# Fitting a two-helix minibinder to a bacterial response regulator domain

How can a small protein grip a surface where charged and greasy side chains sit side by side? Covering hydrocarbon releases water, but covering a charge costs energy unless a partner replaces that water. Our target, a bacterial response regulatory domain-containing protein, poses this problem.

Target sequence: MKTLVVDDEKKIADVLAQRLVLRGFDATPVYDGGTALSLLGKGSFDSMILDLRLPDIDGIEVLRKTLEAFPHMRVVILSGHANDQDFKTCLELGAIACFHKPGKISELQAALTQSSENKNASH

Starting binder: QEEEEERQRIIRELERALERLEEEYEYMKRQFERPGASQEVQEAFERAYRRARSILEDLLAEVLRRQQ

Structure prediction before any mutation:
């Protein structure tokens, strides 16, 4: 499963991507929204883990642009600063799950590999 | 070659430790959800967990950055 890990905190993105690689994912870390959108346009990614706070583009806007271009992309939100309304907005836009940082690898992996929507992680 | 094999072993061990820490955190968090549990103790537990996790993440990140 080809997965993009988007987080401006380099340590978090690199560690999470490596933990996914050890679990059989083809995970690539990136550190801003612009690079993320560029890579999505060049590659065939199956899924994305997305931090909402990015230095260049609002993460909710990255989510919106991603799902407009790739409606079947599985997007999981992992954020340290999101409130309930942010997560509700992301789910309405089509994110399949939302989690607070630091996240639990087993839950992230389960969300990325499901074929149906997960109805937890809101409200 | 031998150094790269050792590096990969360390990566796997650090990731395993992170996974175990996440599992222990969930177990211990349930123990603090009872009524009457001290909020100060719960907050100290949360801080200890985040510190331990950060240490393991720092170590793993450092091993990932190392090059021969």
């Amino acid at each position: 499963m080809k997965t993009l890990v988007v987080d401006d905190e380099k340590k978090i993105a690199d560690v999470l991507a490596q933990r996914l690689v050890l679990r059989g994912f083809d995970a690539t870390p990136v550190y801003d929204g612009g690079t993320a959108l560029s890579l999505l346009g060049k590659g065939s990614f199956d899924s994305m883990i997305l931090d909402l706070r990015l230095p260049d583009i609002d993460g909710i806007e990255v989510l919106r642009k991603t799902l407009e271009a790739f409606p079947h992309m599985r997007v999981v939100i992992l954020s340290g600063h999101a409130n309930d309304q942010d997560f509700k907005t992301c789910l309405e836009l089509g994110a399949i799950a939302c989690f607070h940082k630091p996240g639990k690898i087993s839950e992230l992996q389960a969300a990325l590999t499901q074929s149906s929507e997960n109805k937890n992680a809101s409200h | 070659q031998e150094e790269e094999e050792e590096r990969q072993r360390i990566i796997r061990e650090l990731e395993r430790a992170l996974e175990r820490l996440e599992e222990e955190y969930e177990y211990m968090k349930r123990q603090f959800e009872r009524p009457g549990a001290s909020q100060e103790v719960q907050e100290a537990f949360e801080r200890a967990y985040r510190r331990a996790r950060s240490i393991l993440e720092d170590l793993l990140a450092e091993v990932l950055r190392r090059q021969q």

The site spans a target helix bearing K11, D14, V15, Q18, R19, L22 and R23, a loop from K101 to K104, and the next helix, beginning at I105. All structures and outcomes here come from computation, with no experimental measurement. Each round alters the incumbent, the best design so far.

## Round 1

Problem: What follows from R12->I and L18->E in the binder's first helix?

Solution: Predicted affinity falls sharply, and no reliable pose emerges. Binder R12 only grazes target L22, whereas binder L18 rests against target R19. Glutamate might seem a natural partner for arginine, but leucine may be covering its hydrocarbon stem. Either change could be responsible.

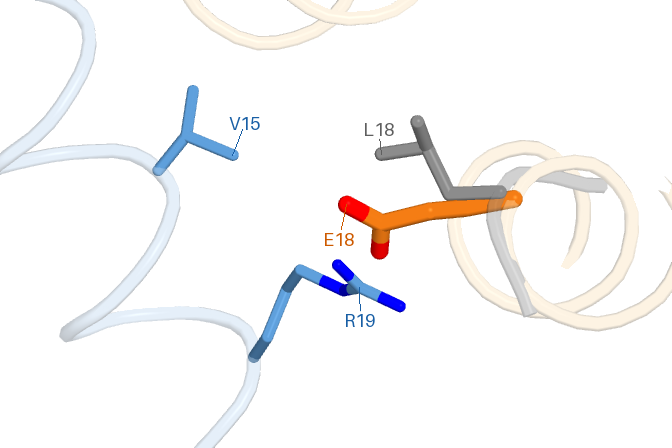
L18->E near target V15 and R19, overlaid on the incumbent's pose, with old side chains gray, new ones orange and target residues blue. Each close-up shows one of several predicted models, with close polar atoms joined by dashes; the text counts only contacts that most of the models share.

## Round 2

Problem: How do L18->I and E19->K, neighbors in the first helix, fare?

Solution: The pair underperforms badly in silico, with no dependable placement. Binder E19 forms a salt bridge with target R23, which lysine would likely repel. Isoleucine may also fit less well against target R19.

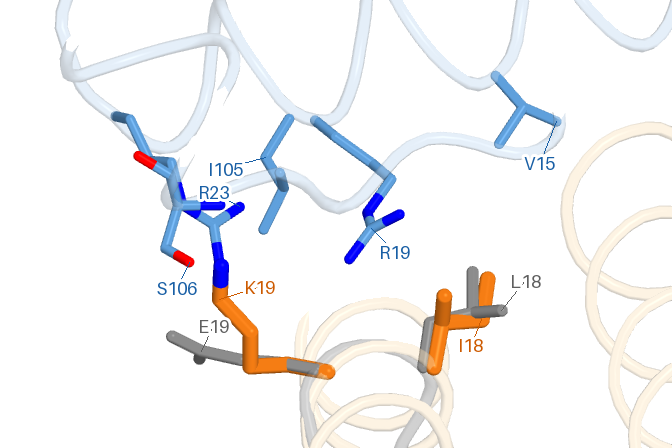
L18->I and E19->K overlaid on the incumbent's pose, near target V15, R19 and R23.

## Round 3

Problem: What about E15->L with E22->H, two turns apart on that helix?

Solution: Predicted binding is much weaker, and the pose is uncertain. Binder E15 pairs with target R19 and R23, while binder E22 also pairs with R19. Neither replacement is negative, so both arginines probably lose compensation.

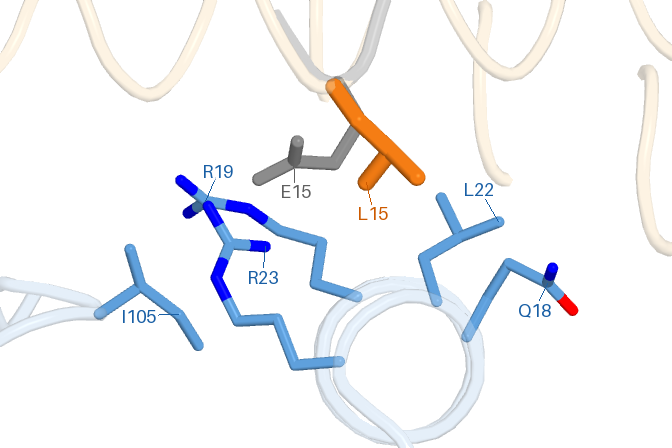
E15->L overlaid on the incumbent's pose, near target R19, L22 and R23.

## Round 4

Problem: What does E22->R do alone in the first helix?

Solution: It is computed to be strongly unfavorable, leaving no credible pose. Besides its salt bridge to target R19, binder E22 lies against target K104 and hydrogen-bonds to the backbone of target I105. Arginine likely brings repulsion and cannot accept that hydrogen bond.

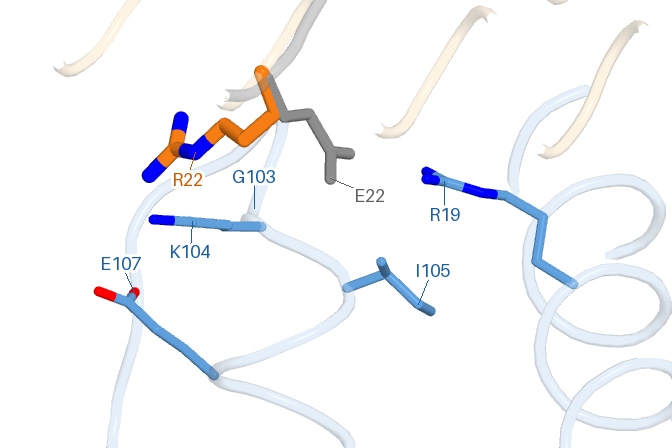
E22->R overlaid on the incumbent's pose, near target R19, K104 and I105.

## Round 5

Problem: How does the binder respond to E26->L in the first helix and A61->K in the second?

Solution: Predicted affinity decreases steeply. Binder L26 keeps the contact with target K104. Binder A61 sits against target K11, but its replacement instead reaches target V15 and D14, forming a salt bridge with the latter while approaching positive K10. Binder R53 also loses its hydrogen bond to target P102. The new bridge apparently cannot offset the disturbances.

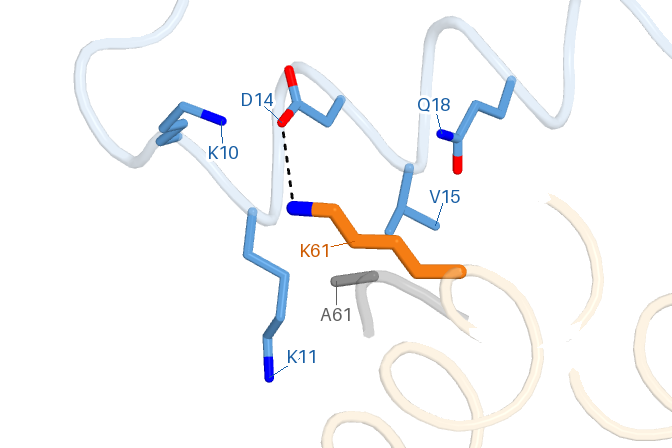
A61->K among target K10, K11, D14 and V15.

## Round 6

Problem: What comes of E22->Y and E26->D, one turn apart in the first helix?

Solution: The variant greatly underperforms in silico. The binder shifts: Y22 settles against target H100, K101 and P102, and D26 finds no lasting partner. The salt bridge from position 22 to target R19 disappears, as does binder L18's contact with that arginine. The ring's new contacts seem poor compensation.

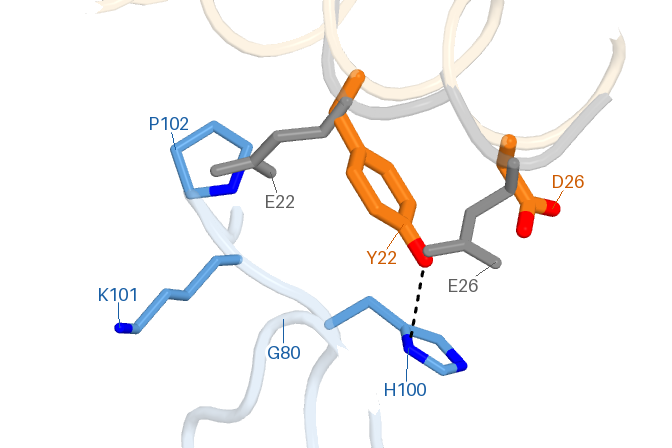
E22->Y and E26->D near target H100, K101 and P102, with the old binder overlaid on the new pose.

## Round 7

Problem: What happens with E22->L in the first helix and L64->Q late in the second?

Solution: Predicted binding is far weaker, without a trustworthy pose. Leucine cannot reproduce binder E22's salt bridge or hydrogen bond, and glutamine puts a polar group where binder L64 covers target D14 and Q18. Both losses may contribute.

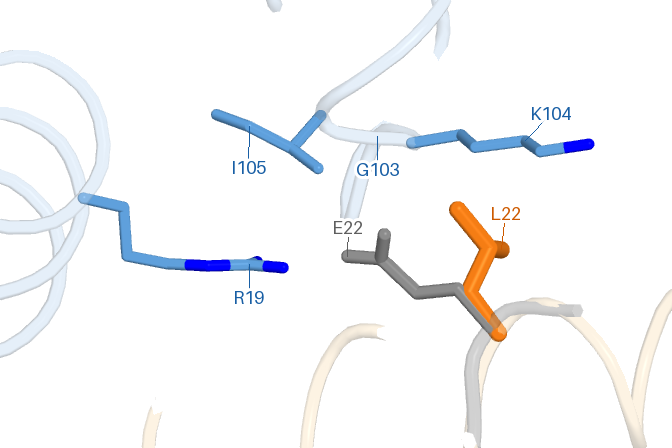
E22->L overlaid on the incumbent's pose, near target R19, K104 and I105.

## Round 8

Problem: How do R53->P and E57->D affect the second helix's performance?

Solution: They are computed to be highly unfavorable, and placement becomes unreliable. Binder R53 hydrogen-bonds to the backbone of target P102 and G103, and binder E57 leans on target K11. Proline cannot supply those bonds and may kink the helix, while aspartate has less reach.

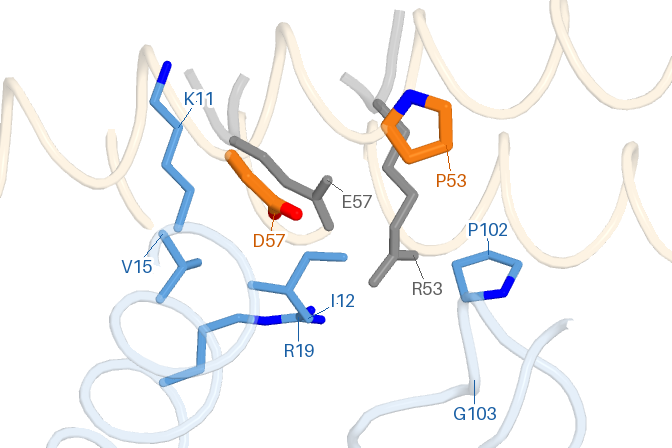
R53->P and E57->D near target K11, R19, P102 and G103.

## Round 9

Problem: Where do E19->L in the first helix and Y49->H in the second lead?

Solution: Predicted affinity falls a long way, with no convincing pose. Binder Y49 only brushes target P102, so the lost salt bridge between binder E19 and target R23 is the likelier cause.

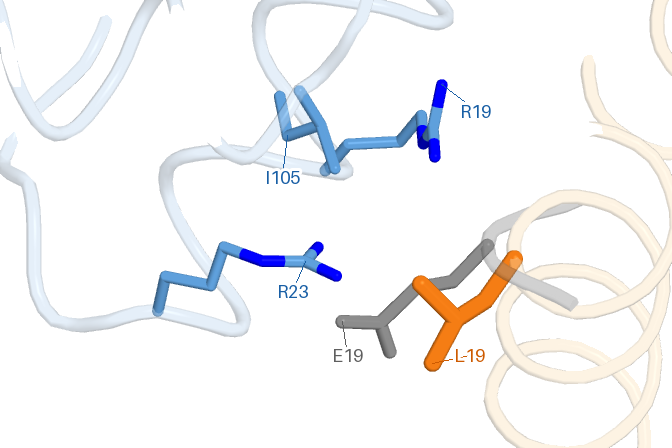
E19->L overlaid on the incumbent's pose, near target R19, R23 and I105.

## Round 10

Problem: What is the effect of E15->K and E19->K on the first helix?

Solution: Predicted affinity decreases drastically, and no pose is dependable. Both of the binder's acidic partners for target R23 become positive, and target R19 loses a partner too. Attraction presumably turns into repulsion.

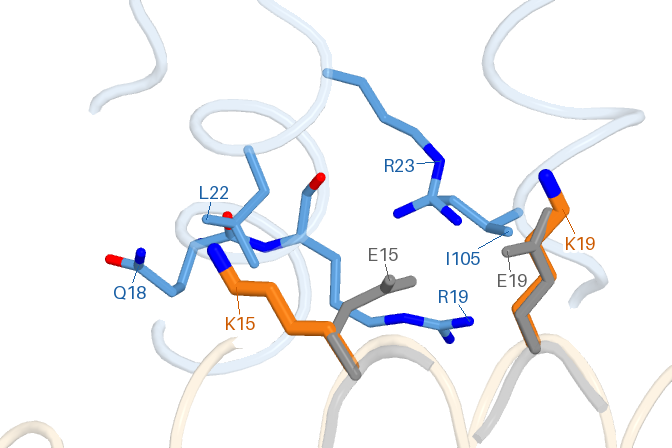
E15->K and E19->K overlaid on the incumbent's pose, near target R19, L22 and R23.

## Round 11

Problem: How does E19->Q fare alone in the first helix?

Solution: It underperforms in silico by a wide margin. Binder Q19 hydrogen-bonds to target R23 in place of the salt bridge, and a new bridge between binder E26 and target K104 does not rescue the design. Glutamine nearly matches glutamate in shape, so charge itself appears to matter, consistent with the lysine and leucine variants.

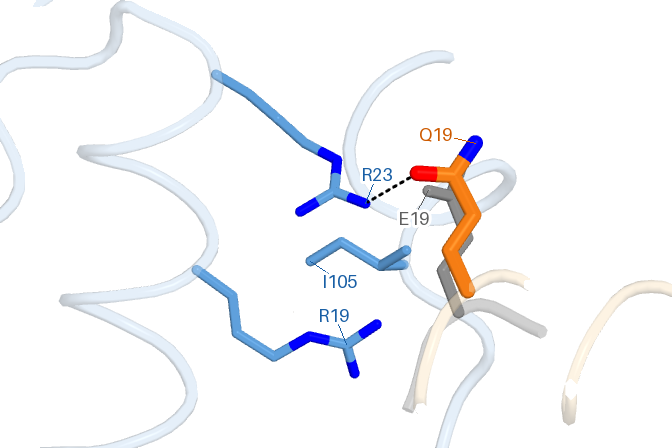
E19->Q beside target R19, R23 and I105.

## Round 12

Problem: What results from R53->F and A61->N, both in the second helix?

Solution: Predicted binding is much weaker, and the binding mode is unresolved. Phenylalanine cannot make binder R53's hydrogen bonds to the target loop, and asparagine may crowd target K11 where alanine fits. Their effects cannot be separated.

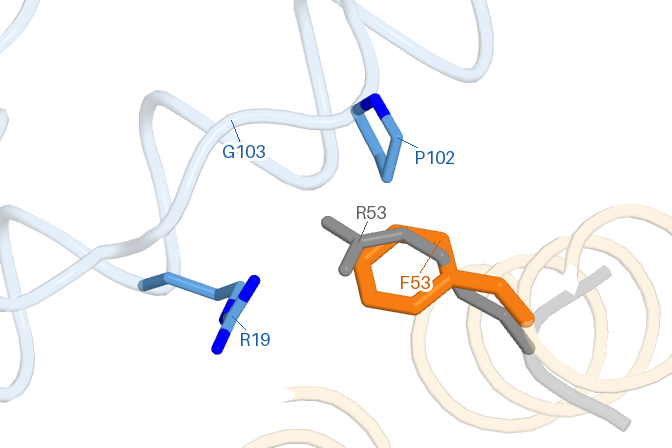
R53->F near target R19, P102 and G103.

## Round 13

Problem: And E57->I with D58->S, adjacent in the second helix?

Solution: This combination is computed to be very unfavorable, yielding no reliable pose. Binder E57 lies along target K11, and binder D58 forms a salt bridge with it. Removing both acids probably leaves that lysine poorly matched.

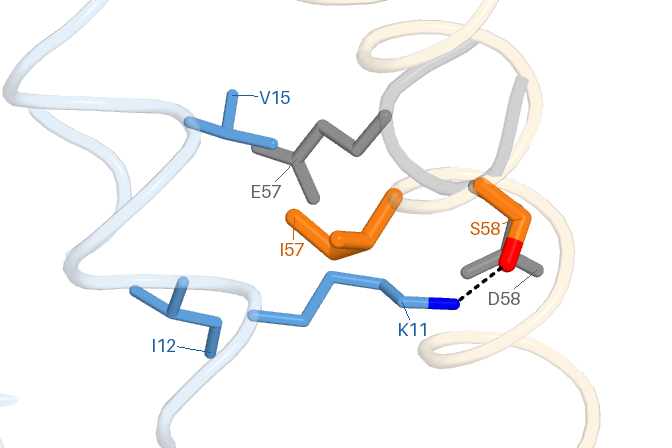
E57->I and D58->S near target K11, I12 and V15.

## Round 14

Problem: What does S54->D do in the second helix?

Solution: Predicted affinity rises, and this variant becomes the incumbent. Serine and aspartate alike make only glancing contact with target K11, so contacts do not explain the gain. Extra negative charge near the lysine may help, since electrostatic attraction acts without touching.

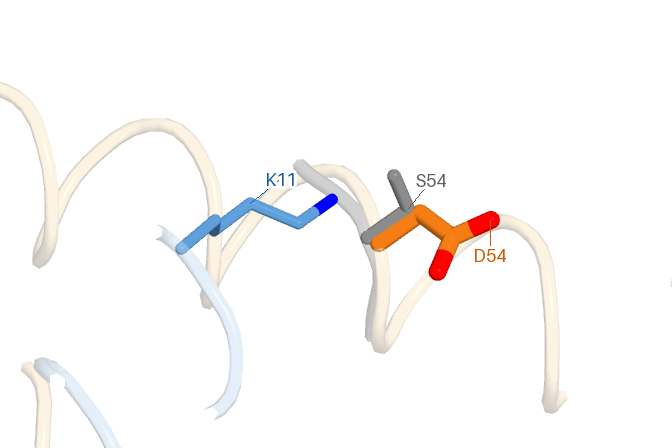
S54->D near target K11.

## Round 15

Problem: How does L64->I, late in the second helix, compare?

Solution: Predicted affinity falls steeply, and the pose becomes doubtful. Binder L64 rests on target Q18. Isoleucine is similarly greasy but branches nearer the backbone, so shape or helix preference probably matters here.

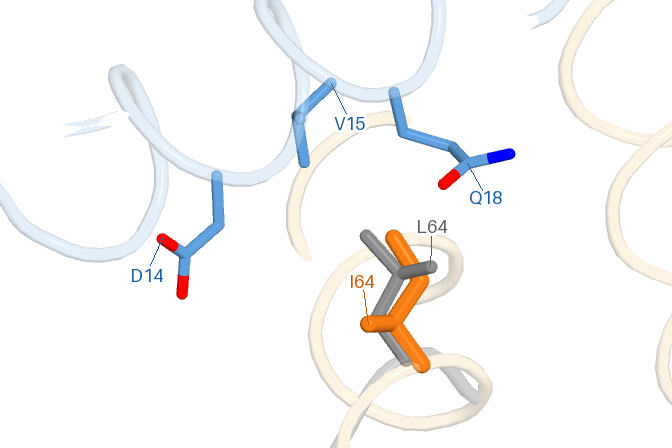
L64->I overlaid on the incumbent's pose, near target D14, V15 and Q18.

## Round 16

Problem: What follows from R53->H and L60->M in the second helix?

Solution: The pair outperforms the incumbent in silico and replaces it. Binder H53 keeps contact with target P102, giving up the backbone hydrogen bonds but also an awkward proximity to positive target R19. Flexible binder M60 extends leucine's contact with target V15 to Q18 and R19.

Either change may help. Removing the charge at 53 is no guarantee, since the proline and phenylalanine variants, each with another change, also removed it.

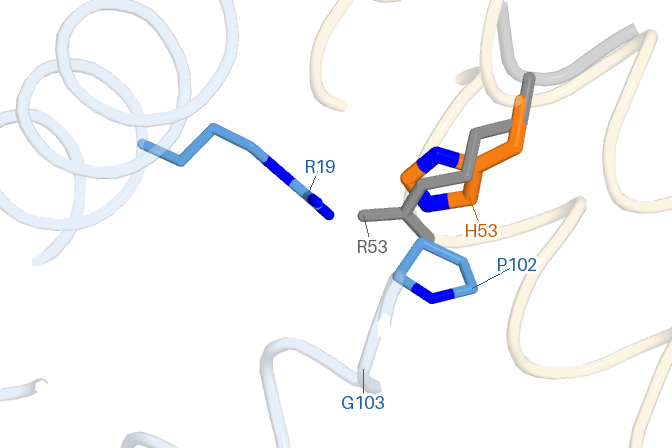
R53->H near target R19, P102 and G103.

## Round 17

Problem: What do E15->D in the first helix and F45->L in the second bring?

Solution: Predicted affinity increases, and both changes carry forward. Binder D15 retains salt bridges to target R19 and R23 and contact with target L22, while binder E19 now touches target I105. A shorter acid may hold the arginines with less flexibility to lose. Position 45 has no steady target contact before or after, but an indirect contribution remains possible.

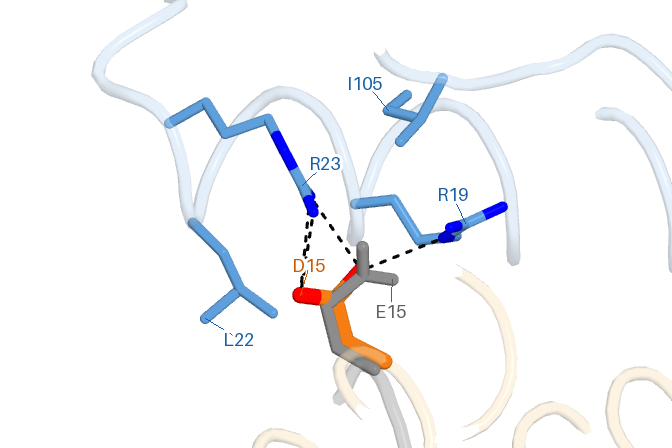
E15->D among target R19, L22, R23 and I105.

## Round 18

Problem: What is the effect of E33->K toward the end of the first helix?

Solution: Predicted binding is essentially unchanged, so the incumbent stays. Neither side chain steadily touches the target, which probably explains the tolerance. A salt bridge appears between binder E26 and target K104 without evident benefit.

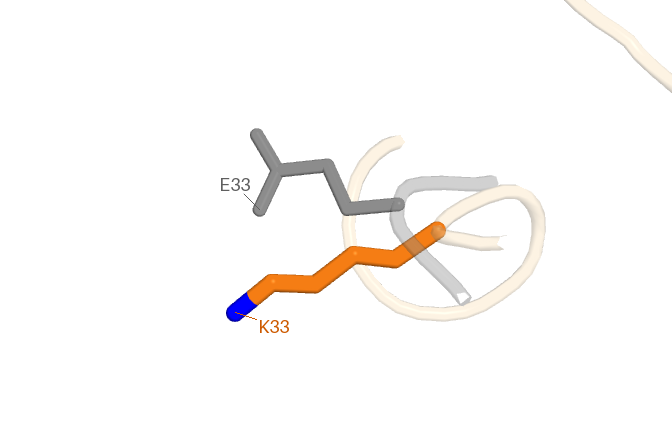
E33->K, with no target residue close enough to draw.

## Round 19

Problem: How do E43->D and Y49->H fare in the second helix?

Solution: The variant performs about equally in silico and is not kept. Binder position 43 stays off the interface, and either ring at 49 rests against target P102. This tolerance supports suspecting E19->L in round 9, although the background has since changed.

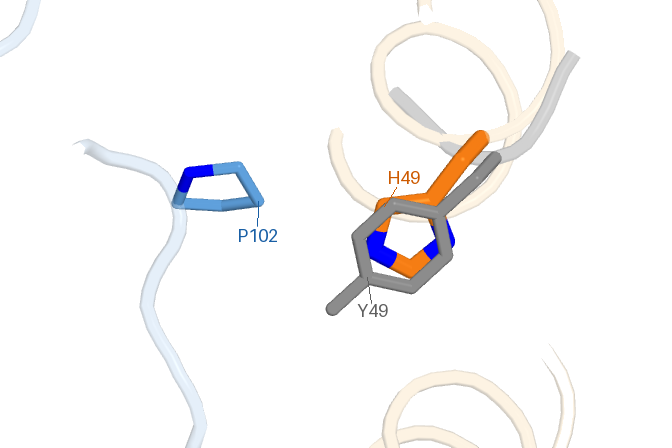
Y49->H beside target P102.

## What this target wants

The best design is the one from round 17, combining E15->D, F45->L, R53->H, S54->D and L60->M. Its predicted binding is far stronger than the start's, and its interface is modelled with confidence.

Final binder: QEEEEERQRIIRELDRALERLEEEYEYMKRQFERPGASQEVQEALERAYRRAHDILEDLMAEVLRRQQ

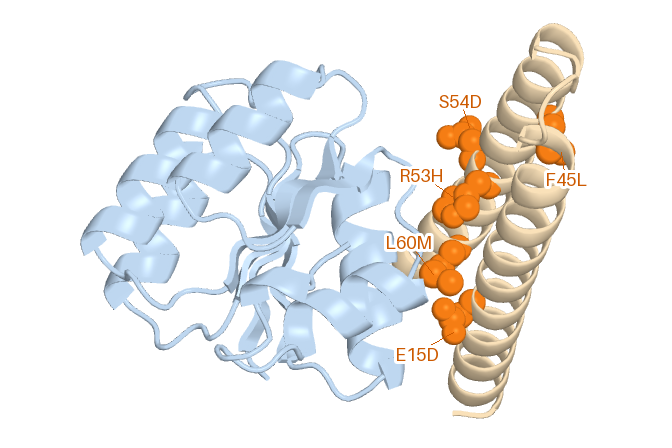
The final complex, with the target pale blue, the binder pale orange and side chains that differ from the start as orange spheres.

The predictions favor acids facing the target's positive charges. Binder D15, E19 and E22 engage target R19 and R23, with E22 also bonding to the backbone of target I105. Binder D54, E57 and D58 surround target K11, and both aspartates form salt bridges to it in the final model.

Around these charges, the predictions favor well-fitted nonpolar side chains: binder L18 against target R19, M60 over target V15 and R19, a small A61 beside target K11, and L64 across target D14, V15 and Q18. Target P102 is covered by binder H53 and a ring at 49, either tyrosine or histidine.

They disfavor neutralizing or reversing the interface acids, most clearly at binder positions 19 and 22, and even the modest switch to isoleucine at 64. Proline at 53 and larger residues at 61 also look risky, though the evidence there comes only from paired changes.